Reading a helix-and-loop surface on a bacterial four helix bundle, one mutation at a time

The surface at stake is a short, polar loop together with the helical stretches around it. It is rich in positive charge, with lysines, an arginine and a histidine, but it also has one exposed aspartate and a few greasy patches. The target is a four helix bundle protein from Bacteria, and the binder is an antibody Fv, with a heavy chain (HC) and a light chain (LC) that both touch this surface. Every structure here is a computer model, and every change in binding is a model's judgment of that predicted interface, not a laboratory measurement.

Target sequence: MKIQSYKDLIVWQKSMRLVTAVFELTSRFPQSELYGITSQMRRAAVSVPSNIAEASGRRSAKEYRQFYAISYGSVLELETQLLISQKLNFGDIHKYKDIYSLLIEVSKMLHVMTFDLRNKGLTTKHYDLSPKI
Starting binder: VH: DVQLQESGPSLVKPSQTLSLTCSVTGDSVETDWWSWIRKFPGNRLEYMGFVLIFGNIKYNPSLKSRISITRDTSKNQYYLDLNSVTTEDTATYYCANTADGYWGQGTLVTVSA VL: DIVLTQSPATLSVTPGNSVSLSCRASQSVYDSLHWYQQKSHESPRLLIKYASELVSGIPSRFSGSGSGTDFTLSINSVETEDFGMYFCQQTRRFPVTFGGGTKLEIK

Predicted complex (target, then binder):
């Protein structure tokens, strides 16, 4: 079996919960948006944990960082889409609470994984770069 | 186990500021949904406003110029200030996390000369 | 603001019988409609969220239905502990608003 370490990552676990929260929010969006912003937000949300998991399967430090950067970009895309949907009064007011809380935590962790690893002059393979829980 | 408790004066004179405190245990005032609701004589409920993370604050438009909701994370408390009160502000005031359905016991505040 | 109109204002029922309480919204709230119970000298207690989701710990004799503008809270086989006020609440648009309430009383 491949390394199970990505499932032990707090950032991955919280990003999985973020996906659930986005699906619950968007289930209350207008049906006319099913193939519009609903689809876009769900794709961005799923991309976050997907690229975290993809990074764990890479051996080069450059590829490892690249997938974390893609994941971080998806968080920023989702953040923008949340602000748009909130401004348009889509969904239920209370459902935004769970998403904002998770988004902040995931965003901070991915920022560290993307930029601080770069600043540390990546010296070894993904085993040394894997965050502890 | 989340618990909320209101505290503050039971009597306030017209034109003064009504100030209430909500003490929270079992959850963080920094990261969750914290609101004030009041119940007027005659059982009408009014959602006054809430505070959430990132300075996400909303006030009922009917109160926007008079209301302030703030928090103190070191004491795990959040506060209601309602300026320039009149007798029409007499009500039972609740602090609540309405997103999760947690309410304080309520405190009756009477505004009279 | 979205106005929630509850009917009837008072509902008298003999324990053991079933009842339905109505909440009508002035515009669609989708399923963002919730039901509270408030007994004398108590804080509101959440019963049903999102029209039909029974809150953990609430007896299964409570159920909710509806979507859009017309919603119903049903109590199957009313028990004496169920008497009190019932409010609906919408969270589709800010400000959050409540209905005027239905008083459920014995007889």
């Amino acid at each position: 079996m491949k390394i199970q370490s990505y499932k032990d990552l707090i950032v991955w676990q919280k990003s999985m919960r973020l996906v659930t929260a986005v699906f619950e929010l968007t289930s209350r969006f207008p049906q006319s948006e099913l193939y519009g912003i609903t689809s876009q937000m769900r794709r961005a949300a799923v991309s976050v944990p997907s690229n975290i998991a993809e990074a764990s399967g890479r051996r080069s430090a450059k590829e490892y960082r690249q997938f974390y950067a893609i994941s971080y970009g998806s968080v920023l895309e989702l953040e923008t889409q949340l602000l748009i949907s909130q401004k348009l009064n889509f969904g239920d007011i209370h459902k935004y609470k769970d998403i904002y809380s998770l988004l902040i935590e995931v965003s901070k962790m991915l920022h560290v994984m993307t930029f601080d690893l770069r600043n540390k002059g990546l010296t070894t393979k993904h085993y040394d770069l894997s965050p502890k829980i | 186990d989340v618990q909320l408790q209101e505290s503050g004066p039971s009597l306030v004179k017209p034109s003064q500021t009504l100030s209430l405190t909500c003490s929270v245990t079992g959850d963080s005032v920094e990261t969750d949904w914290w609101s004030w609701i009041r119940k007027f004589p005659g059982n009408r409920l009014e959602y006054m406003g809430f505070v959430l993370i990132f300075g996400n604050i909303k006030y009922n438009p009917s109160l926007k110029s008079r209301i302030s909701i703030t928090r103190d994370t070191s004491k795990n408390q959040y506060y209601l200030d309602l300026n320039s009160v009149t007798t029409e502000d007499t009500a039972t005031y609740y602090c609540a996390n309405t997103a999760d359905g947690y309410w304080g016991q309520g405190t009756l505040v009477t505004v009279s000369a | 603001d979205i106005v929630l109109t509850q009917s009837p204002a008072t509902l008298s029922v003999t324990p053991g019988n079933s009842v339905s309480l109505s909440c009508r919204a002035s515009q669609s709230v989708y399923d963002s409609l919730h039901w509270y119970q408030q007994k004398s000298h108590e804080s509101p207690r959440l019963l049903i969220k999102y029209a039909s989701e029974l809150v953990s710990g609430i007896p299964s004799r409570f159920s909710g239905s509806g979507s859009g503008t017309d919603f119903t809270l049903s109590i199957n086989s009313v028990e004496t502990e169920d008497f009190g006020m019932y409010f609906c609440q919408q969270t589709r648009r800010f400000p959050v608003t409540f209905g005027g309430g239905t008083k459920l009383e014995i007889k």

Numbering runs straight along each chain as shown, not by an antibody scheme. In the starting model, HC D32 and D100 form salt bridges with target K97, while W33 lies over I93, H94 and K97. HC I53 and F54 cover Y100 and I104. On the light chain, D31 pairs with R28, S32, Y50 and T91 all hydrogen-bond to D92, and R92 reaches the backbone of the loop at N89 and G91. This design is the first reference; a mutant replaces it only if it is predicted to bind better.

Is N to D at HC position 56 an upgrade? Prediction: No, a downgrade. Position 56 is in CDR-H2, where the asparagine only grazes target Q86 and Y100. The aspartate keeps no steady contact with the target, although HC W33 shifts from H94 towards Y96. A likely reason is that the new charge finds no partner to repay it for giving up water. The reference stays as it was.

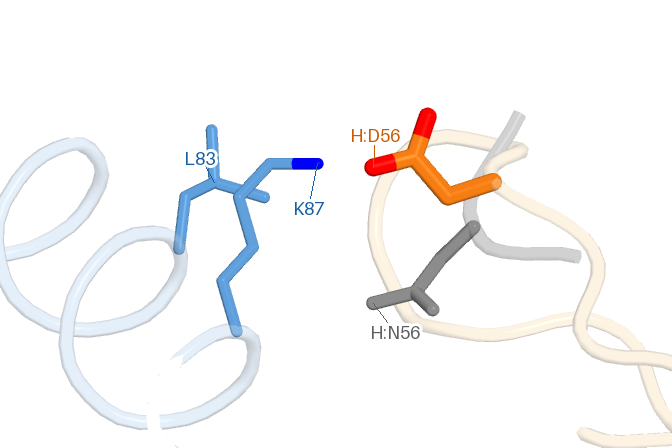
HC N56D with target L83 and K87, the old binder laid onto the new pose; the old side chain is gray, the new one orange and the target blue. Only one of the repeated predictions is pictured each time, with dashes for its possible hydrogen bonds; the description keeps to bonds found in a majority of the models.

Does the mutant with S to N at LC position 32 and Y to S at LC position 50 show enhanced affinity over the reference? Prediction: No, strongly diminished. These residues, in CDR-L1 and CDR-L2, both hydrogen-bond to target D92, and Y50 also rests against D92 and K95. The model can't place either replacement with confidence, so their new contacts can't be read. Losing the tyrosine's ring and hydroxyl may well matter, but the pair was changed together and the blame can't be divided. The reference is kept.

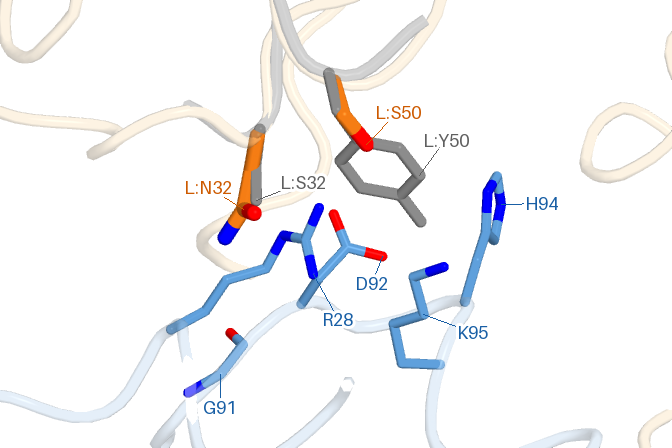
LC S32N and Y50S with target R28, G91, D92, H94 and K95, the mutant laid onto the earlier design's pose.

Estimate whether D to Q at HC position 32 plus W to V at HC position 33 improves, impairs or maintains binding. Prediction: Likely impairs. Both residues belong to CDR-H1. D32 held K97 through a salt bridge, and Q32 now just brushes it. W33 covered I93, H94 and K97, whereas V33 has no steady contact. Nearby residues make some new contacts, including HC F50 on I93, but the predicted loss remains. The inference is simple: a neutral side chain can't replace a charge pair, and valine is much smaller than tryptophan. Neither mutation is carried forward.

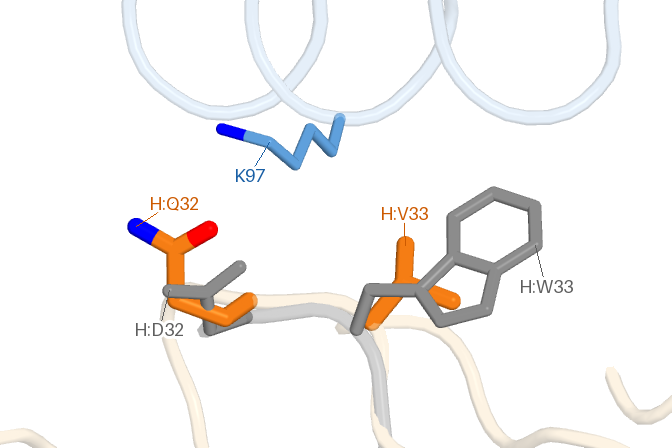
HC D32Q and W33V with target K97, the old binder laid onto the new pose.

Tighter or looser binding after T to A at HC position 98? Prediction: Looser, by a large margin. T98 is in CDR-H3 and hydrogen-bonds to target H94. Alanine has no hydroxyl, and all that is left is a faint touch on the same histidine. HC W33 picks up contact with Y96, which doesn't make up for it. Because this is a single mutation, the large predicted drop belongs to position 98, probably through the lost polar contact. T98 stays in the reference.

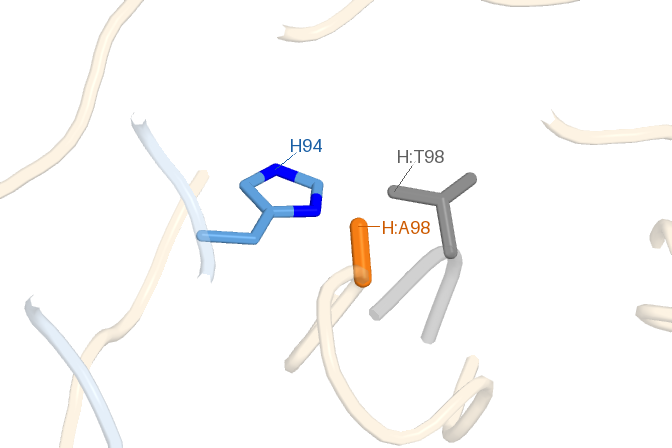
HC T98A with target H94.

Tell me plainly whether W to M at HC position 33 with F to L at HC position 54 helps or harms the binder's binding. Prediction: Helps. In CDR-H1, M33 still covers I93 and K97 but gives up H94. In CDR-H2, F54 had leaned on I104, while L54 sits against E79 and Y100. Both new side chains are flexible and nonpolar, which may let them fit a surface that mixes grease with charge. Which of the two matters more is unknown. This mutant becomes the new reference, with M33 and L54 in place.

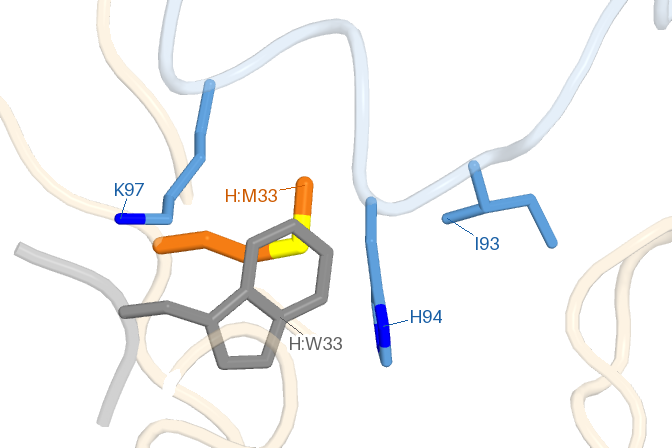
HC W33M with target I93, H94 and K97.

Is Y to W at LC position 50, together with R to P at LC position 92, an upgrade? Prediction: No, a downgrade. W50 still packs against D92 and K95 and adds H94, but the tyrosine's hydrogen bond to D92 is gone. In CDR-L3, R92 had bonded to the backbone of N89 and G91, and P92 merely skims G91 and D92. Further along, LC T91 loses its backbone pairing with I93. The lost polar contacts probably outweigh the added ring surface, though the two mutations can't be separated. The reference remains.

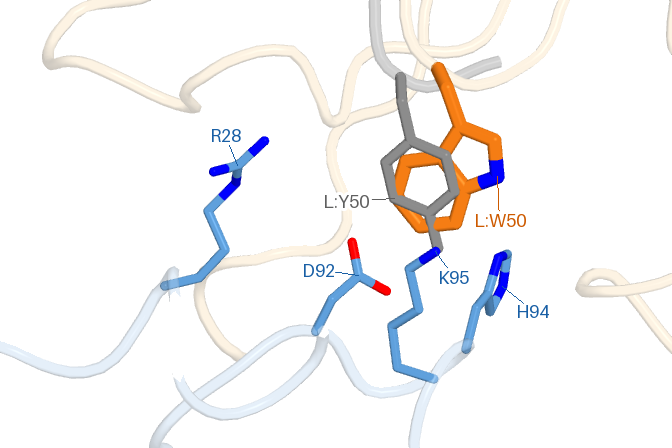
LC Y50W with target R28, D92, H94 and K95.

Does the mutant with Y to D at LC position 50 show enhanced affinity over the reference? Prediction: No, diminished. D50 gains a salt bridge with target K95, and other residues gain contacts too, among them HC K58 with the backbone of Q86. But the mutation also places one negative charge near another, target D92, where the tyrosine had made a hydrogen bond. That repulsion, plus the missing ring, is a reasonable explanation. With only one residue changed, the predicted loss is position 50's own, and Y50 stays.

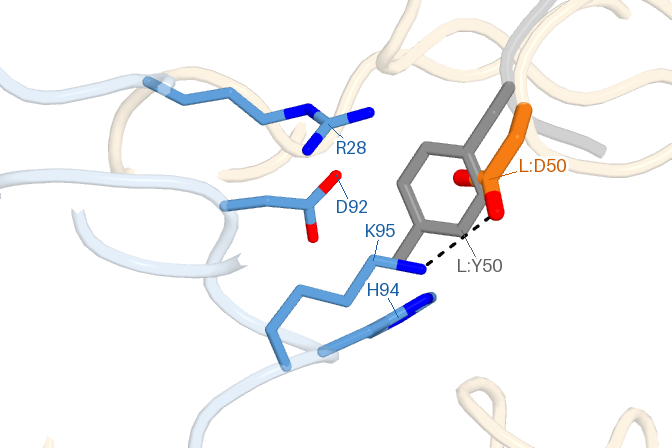
LC Y50D with target R28, D92, H94 and K95.

Estimate whether Y to H at LC position 50 with V to N at LC position 96 improves, impairs or maintains binding. Prediction: Likely impairs. H50 keeps the hydrogen bond to D92 and the contact with K95, but no longer packs against D92. V96, in CDR-L3, barely met I93, and N96 does little more, adding a light touch on H94. Several neighbors gain contacts, such as LC Y30 on R28. The contacts give no clear reason for the result, and the pairing hides which mutation is at fault. Nothing is carried forward.

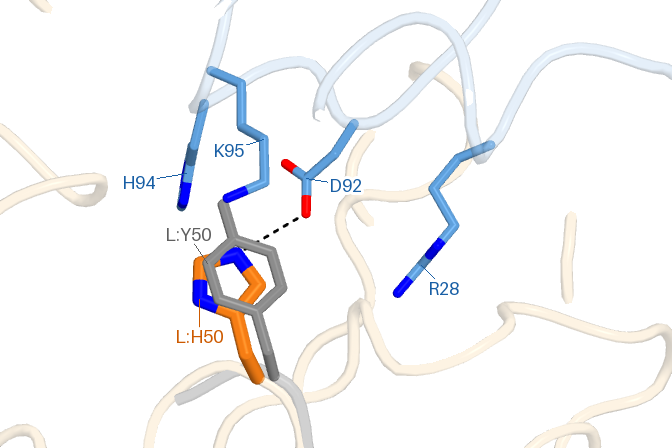
LC Y50H with target R28, D92, H94 and K95.

Tighter or looser binding after N to Q at HC position 56 and Y to I at LC position 50? Prediction: Looser. N56 hydrogen-bonds to target Q86 in the current reference; the longer Q56 lies against L83 and Y100 instead. On the light chain, I50 only grazes D92 and K95. Isoleucine's side chain can't form hydrogen bonds, so it is probably a poor neighbor for D92. Since both chains changed at once, that remains a partial account. The reference is unchanged.

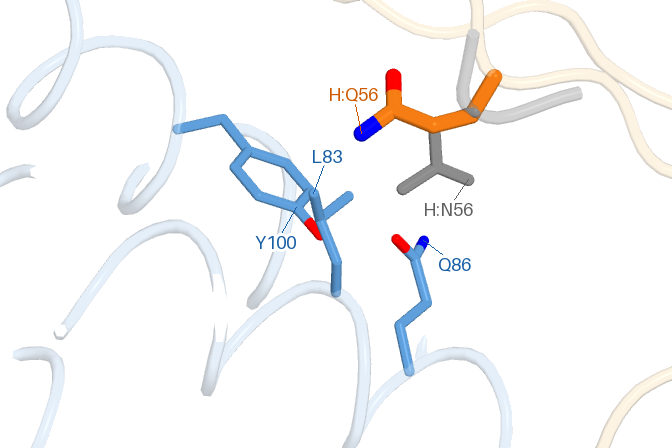
HC N56Q with target L83, Q86 and Y100.

Tell me plainly whether D to Y at HC position 100 with R to K at LC position 93 helps or harms the binder's binding. Prediction: Harms. D100, in CDR-H3, forms a salt bridge with target K97. Y100 keeps hold of K97 through packing and a hydrogen bond, and adds another hydrogen bond to target D98. LC position 93 changes little, with K93 losing a slight touch on N89 and keeping one on I93. The likeliest cost is the missing negative charge opposite K97, though the mutant doesn't isolate it. D100 and R93 both stay.

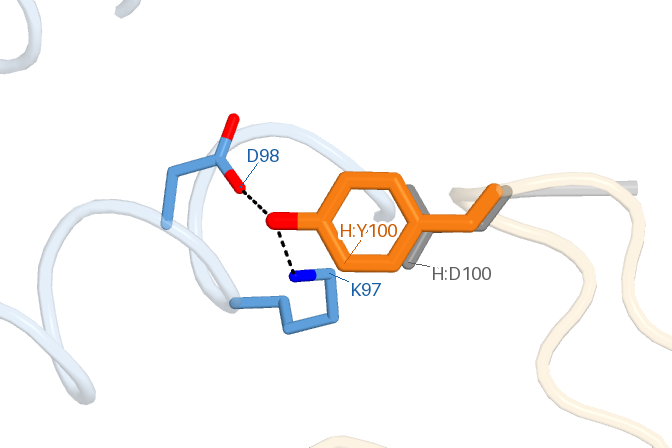
HC D100Y with target K97 and D98.

Is R to H at LC position 92 an upgrade? Prediction: Yes, an upgrade. This is surprising from the local contacts alone, because R92's hydrogen bonds to the backbone of N89 and G91 disappear and H92 only skims R28, G91 and D92. The gains are elsewhere: HC N56 packs on Q86, HC K58 hydrogen-bonds to the backbone of Q86, and LC Y30 packs on R28. Perhaps the smaller side chain lets the rest of the interface settle better, but that is only an inference. H92 joins the reference.

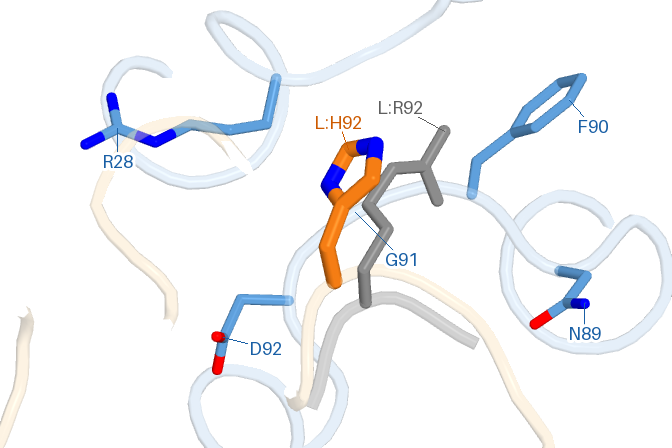
LC R92H with target R28, N89, F90, G91 and D92.

Does the mutant with N to S at HC position 56 show enhanced affinity over the reference? Prediction: No, comparable. N56 packs on target Q86 in this reference, and S56 trades that for a hydrogen bond to the same residue. Both side chains are small, polar and uncharged, which may be why the exchange comes out even. The reference keeps N56.

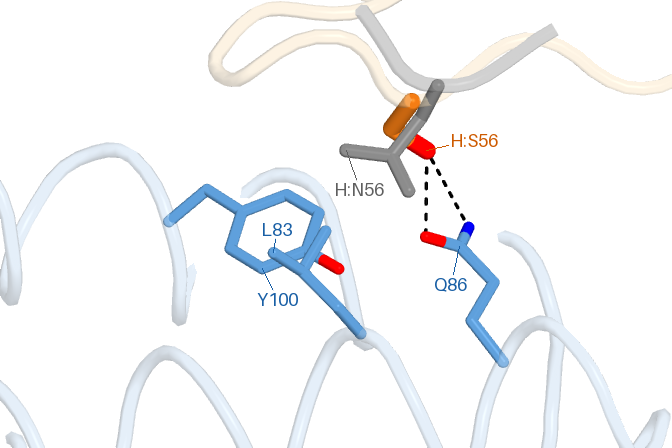
HC N56S with target L83, Q86 and Y100.

Estimate whether I to S at HC position 53 combined with N to S at HC position 56 improves, impairs or maintains binding. Prediction: Likely improves. I53 packs on target Y100 and I104, while S53 scarcely meets them. L54 next door now reaches I104, and S56 hydrogen-bonds to Q86. N56S alone was predicted to be neutral against this same reference, so the gain seems to need I53S, either by itself or together with S56. Perhaps L54 takes over the greasy contact that I53 gave up. Both serines enter the new reference.

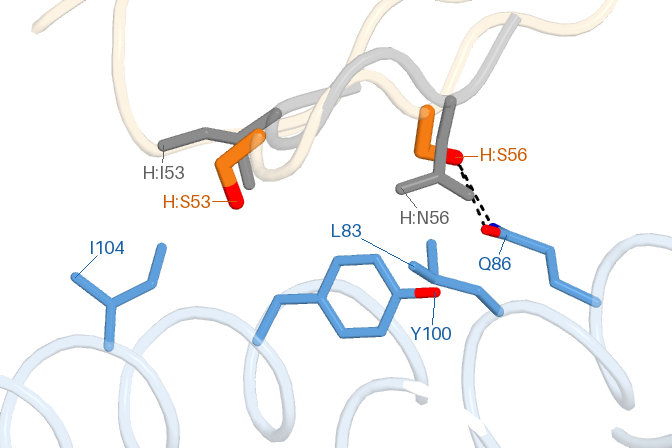
HC I53S and N56S with target L83, Q86, Y100 and I104.

Tighter or looser binding after D to Y at LC position 31? Prediction: Looser, and by a lot. In CDR-L1, D31 makes a salt bridge with target R28. The model has no trustworthy placement for Y31, so its contacts remain unknown. What is certain is that tyrosine lacks the acid's negative charge, a plausible cause of the large predicted loss opposite an arginine. D31 is retained.

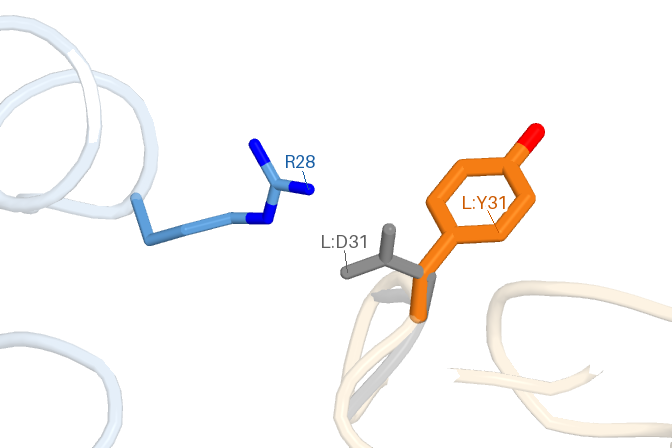
LC D31Y with target R28, the mutant laid onto the earlier design's pose.

Tell me plainly whether Q to G at LC position 89 helps or harms the binder's binding. Prediction: Neither, really. Q89 is in CDR-L3 and only just meets target H94. Glycine, with no side chain to offer, has no steady contact at all. So little was at stake that a flat result makes sense. The reference keeps Q89.

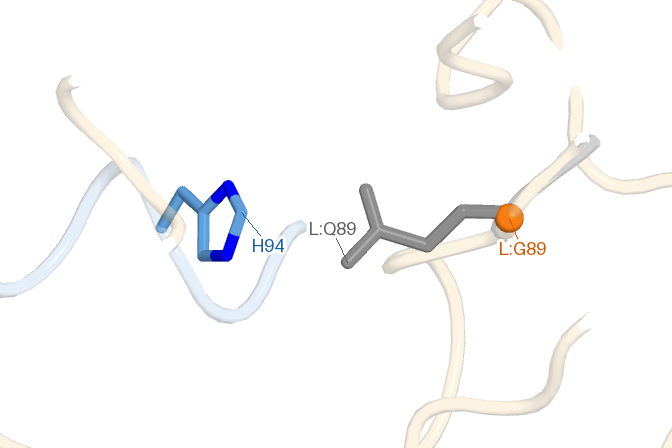
LC Q89G with target H94.

Is A to N at HC position 99 with H to S at LC position 92 an upgrade? Prediction: No, a severe downgrade. N99, in CDR-H3, packs on target H94 and K97 just as A99 did. S92 loses the light touches on R28 and N89 but keeps those on G91 and D92. HC K58 gains a hydrogen bond to N89, while the backbone of LC F94 loses one to the same residue. These modest shifts don't explain so large a predicted drop, and the two mutations can't be told apart. The reference stands.

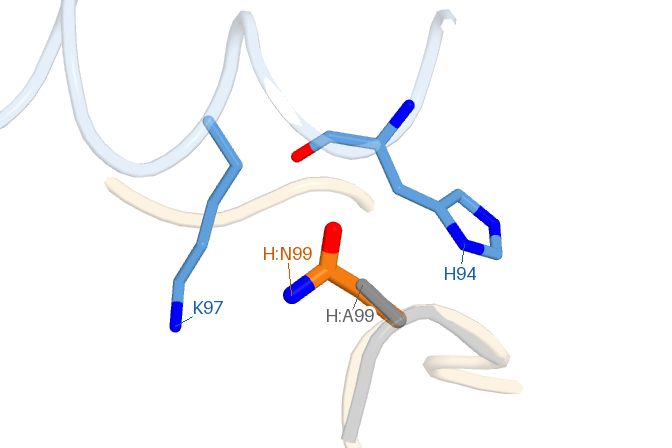
HC A99N with target H94 and K97.

The best design overall is therefore the mutant that brought in S53 and S56. It differs from the start by W33M, I53S, F54L and N56S on HC and by R92H on LC, and it is predicted to bind far better than the starting design.

Final binder: VH: DVQLQESGPSLVKPSQTLSLTCSVTGDSVETDMWSWIRKFPGNRLEYMGFVLSLGSIKYNPSLKSRISITRDTSKNQYYLDLNSVTTEDTATYYCANTADGYWGQGTLVTVSA VL: DIVLTQSPATLSVTPGNSVSLSCRASQSVYDSLHWYQQKSHESPRLLIKYASELVSGIPSRFSGSGSGTDFTLSINSVETEDFGMYFCQQTHRFPVTFGGGTKLEIK

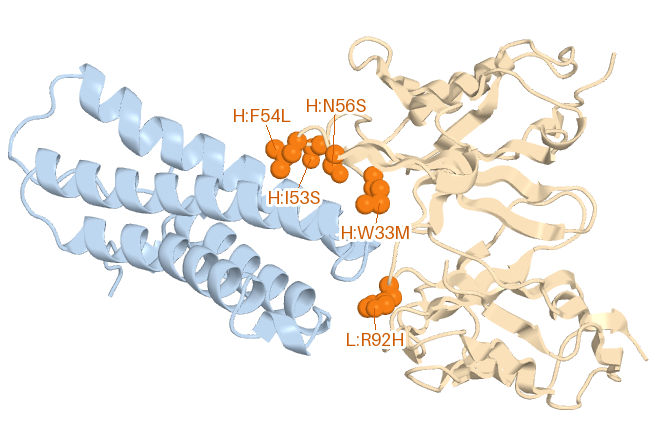
The whole final complex, target pale blue and binder pale orange, with the side chains that differ from the start as orange spheres.

What does this target want from a binder? Above all, the predictions favor acids facing its positive charges. LC D31 opposite R28 has the clearest support, since replacing it alone was costly. HC D32 and D100 opposite K97 look similar, though each was tested only alongside another mutation.

Next come polar groups for the loop. HC T98 should keep its hydroxyl near H94. LC Y50, which offers D92 both a ring and a hydrogen bond, was never improved upon: aspartate alone was worse, and serine, tryptophan, histidine and isoleucine all fell short in pairs. LC S32 and T91 also bond to D92 in the final model, and a second acid close to D92 is best avoided.

Over I93, K97, Y100 and I104, the predictions favor flexible, nonpolar side chains at HC 33 and 54, where methionine and leucine succeeded together. Valine at 33 did poorly, but alongside the loss of D32. More grease isn't always better, as serine at HC 53 was part of a gain. HC 56, near Q86, suits a small, uncharged polar residue and not aspartate.

At LC 92, histidine is favored over arginine, for reasons the contacts only hint at; proline and serine there appeared only in losing pairs. LC 89 seems to matter little. In short, the predictions favor keeping the charge pairs and the polar grip on H94 and D92, then tuning the nonpolar contacts around them.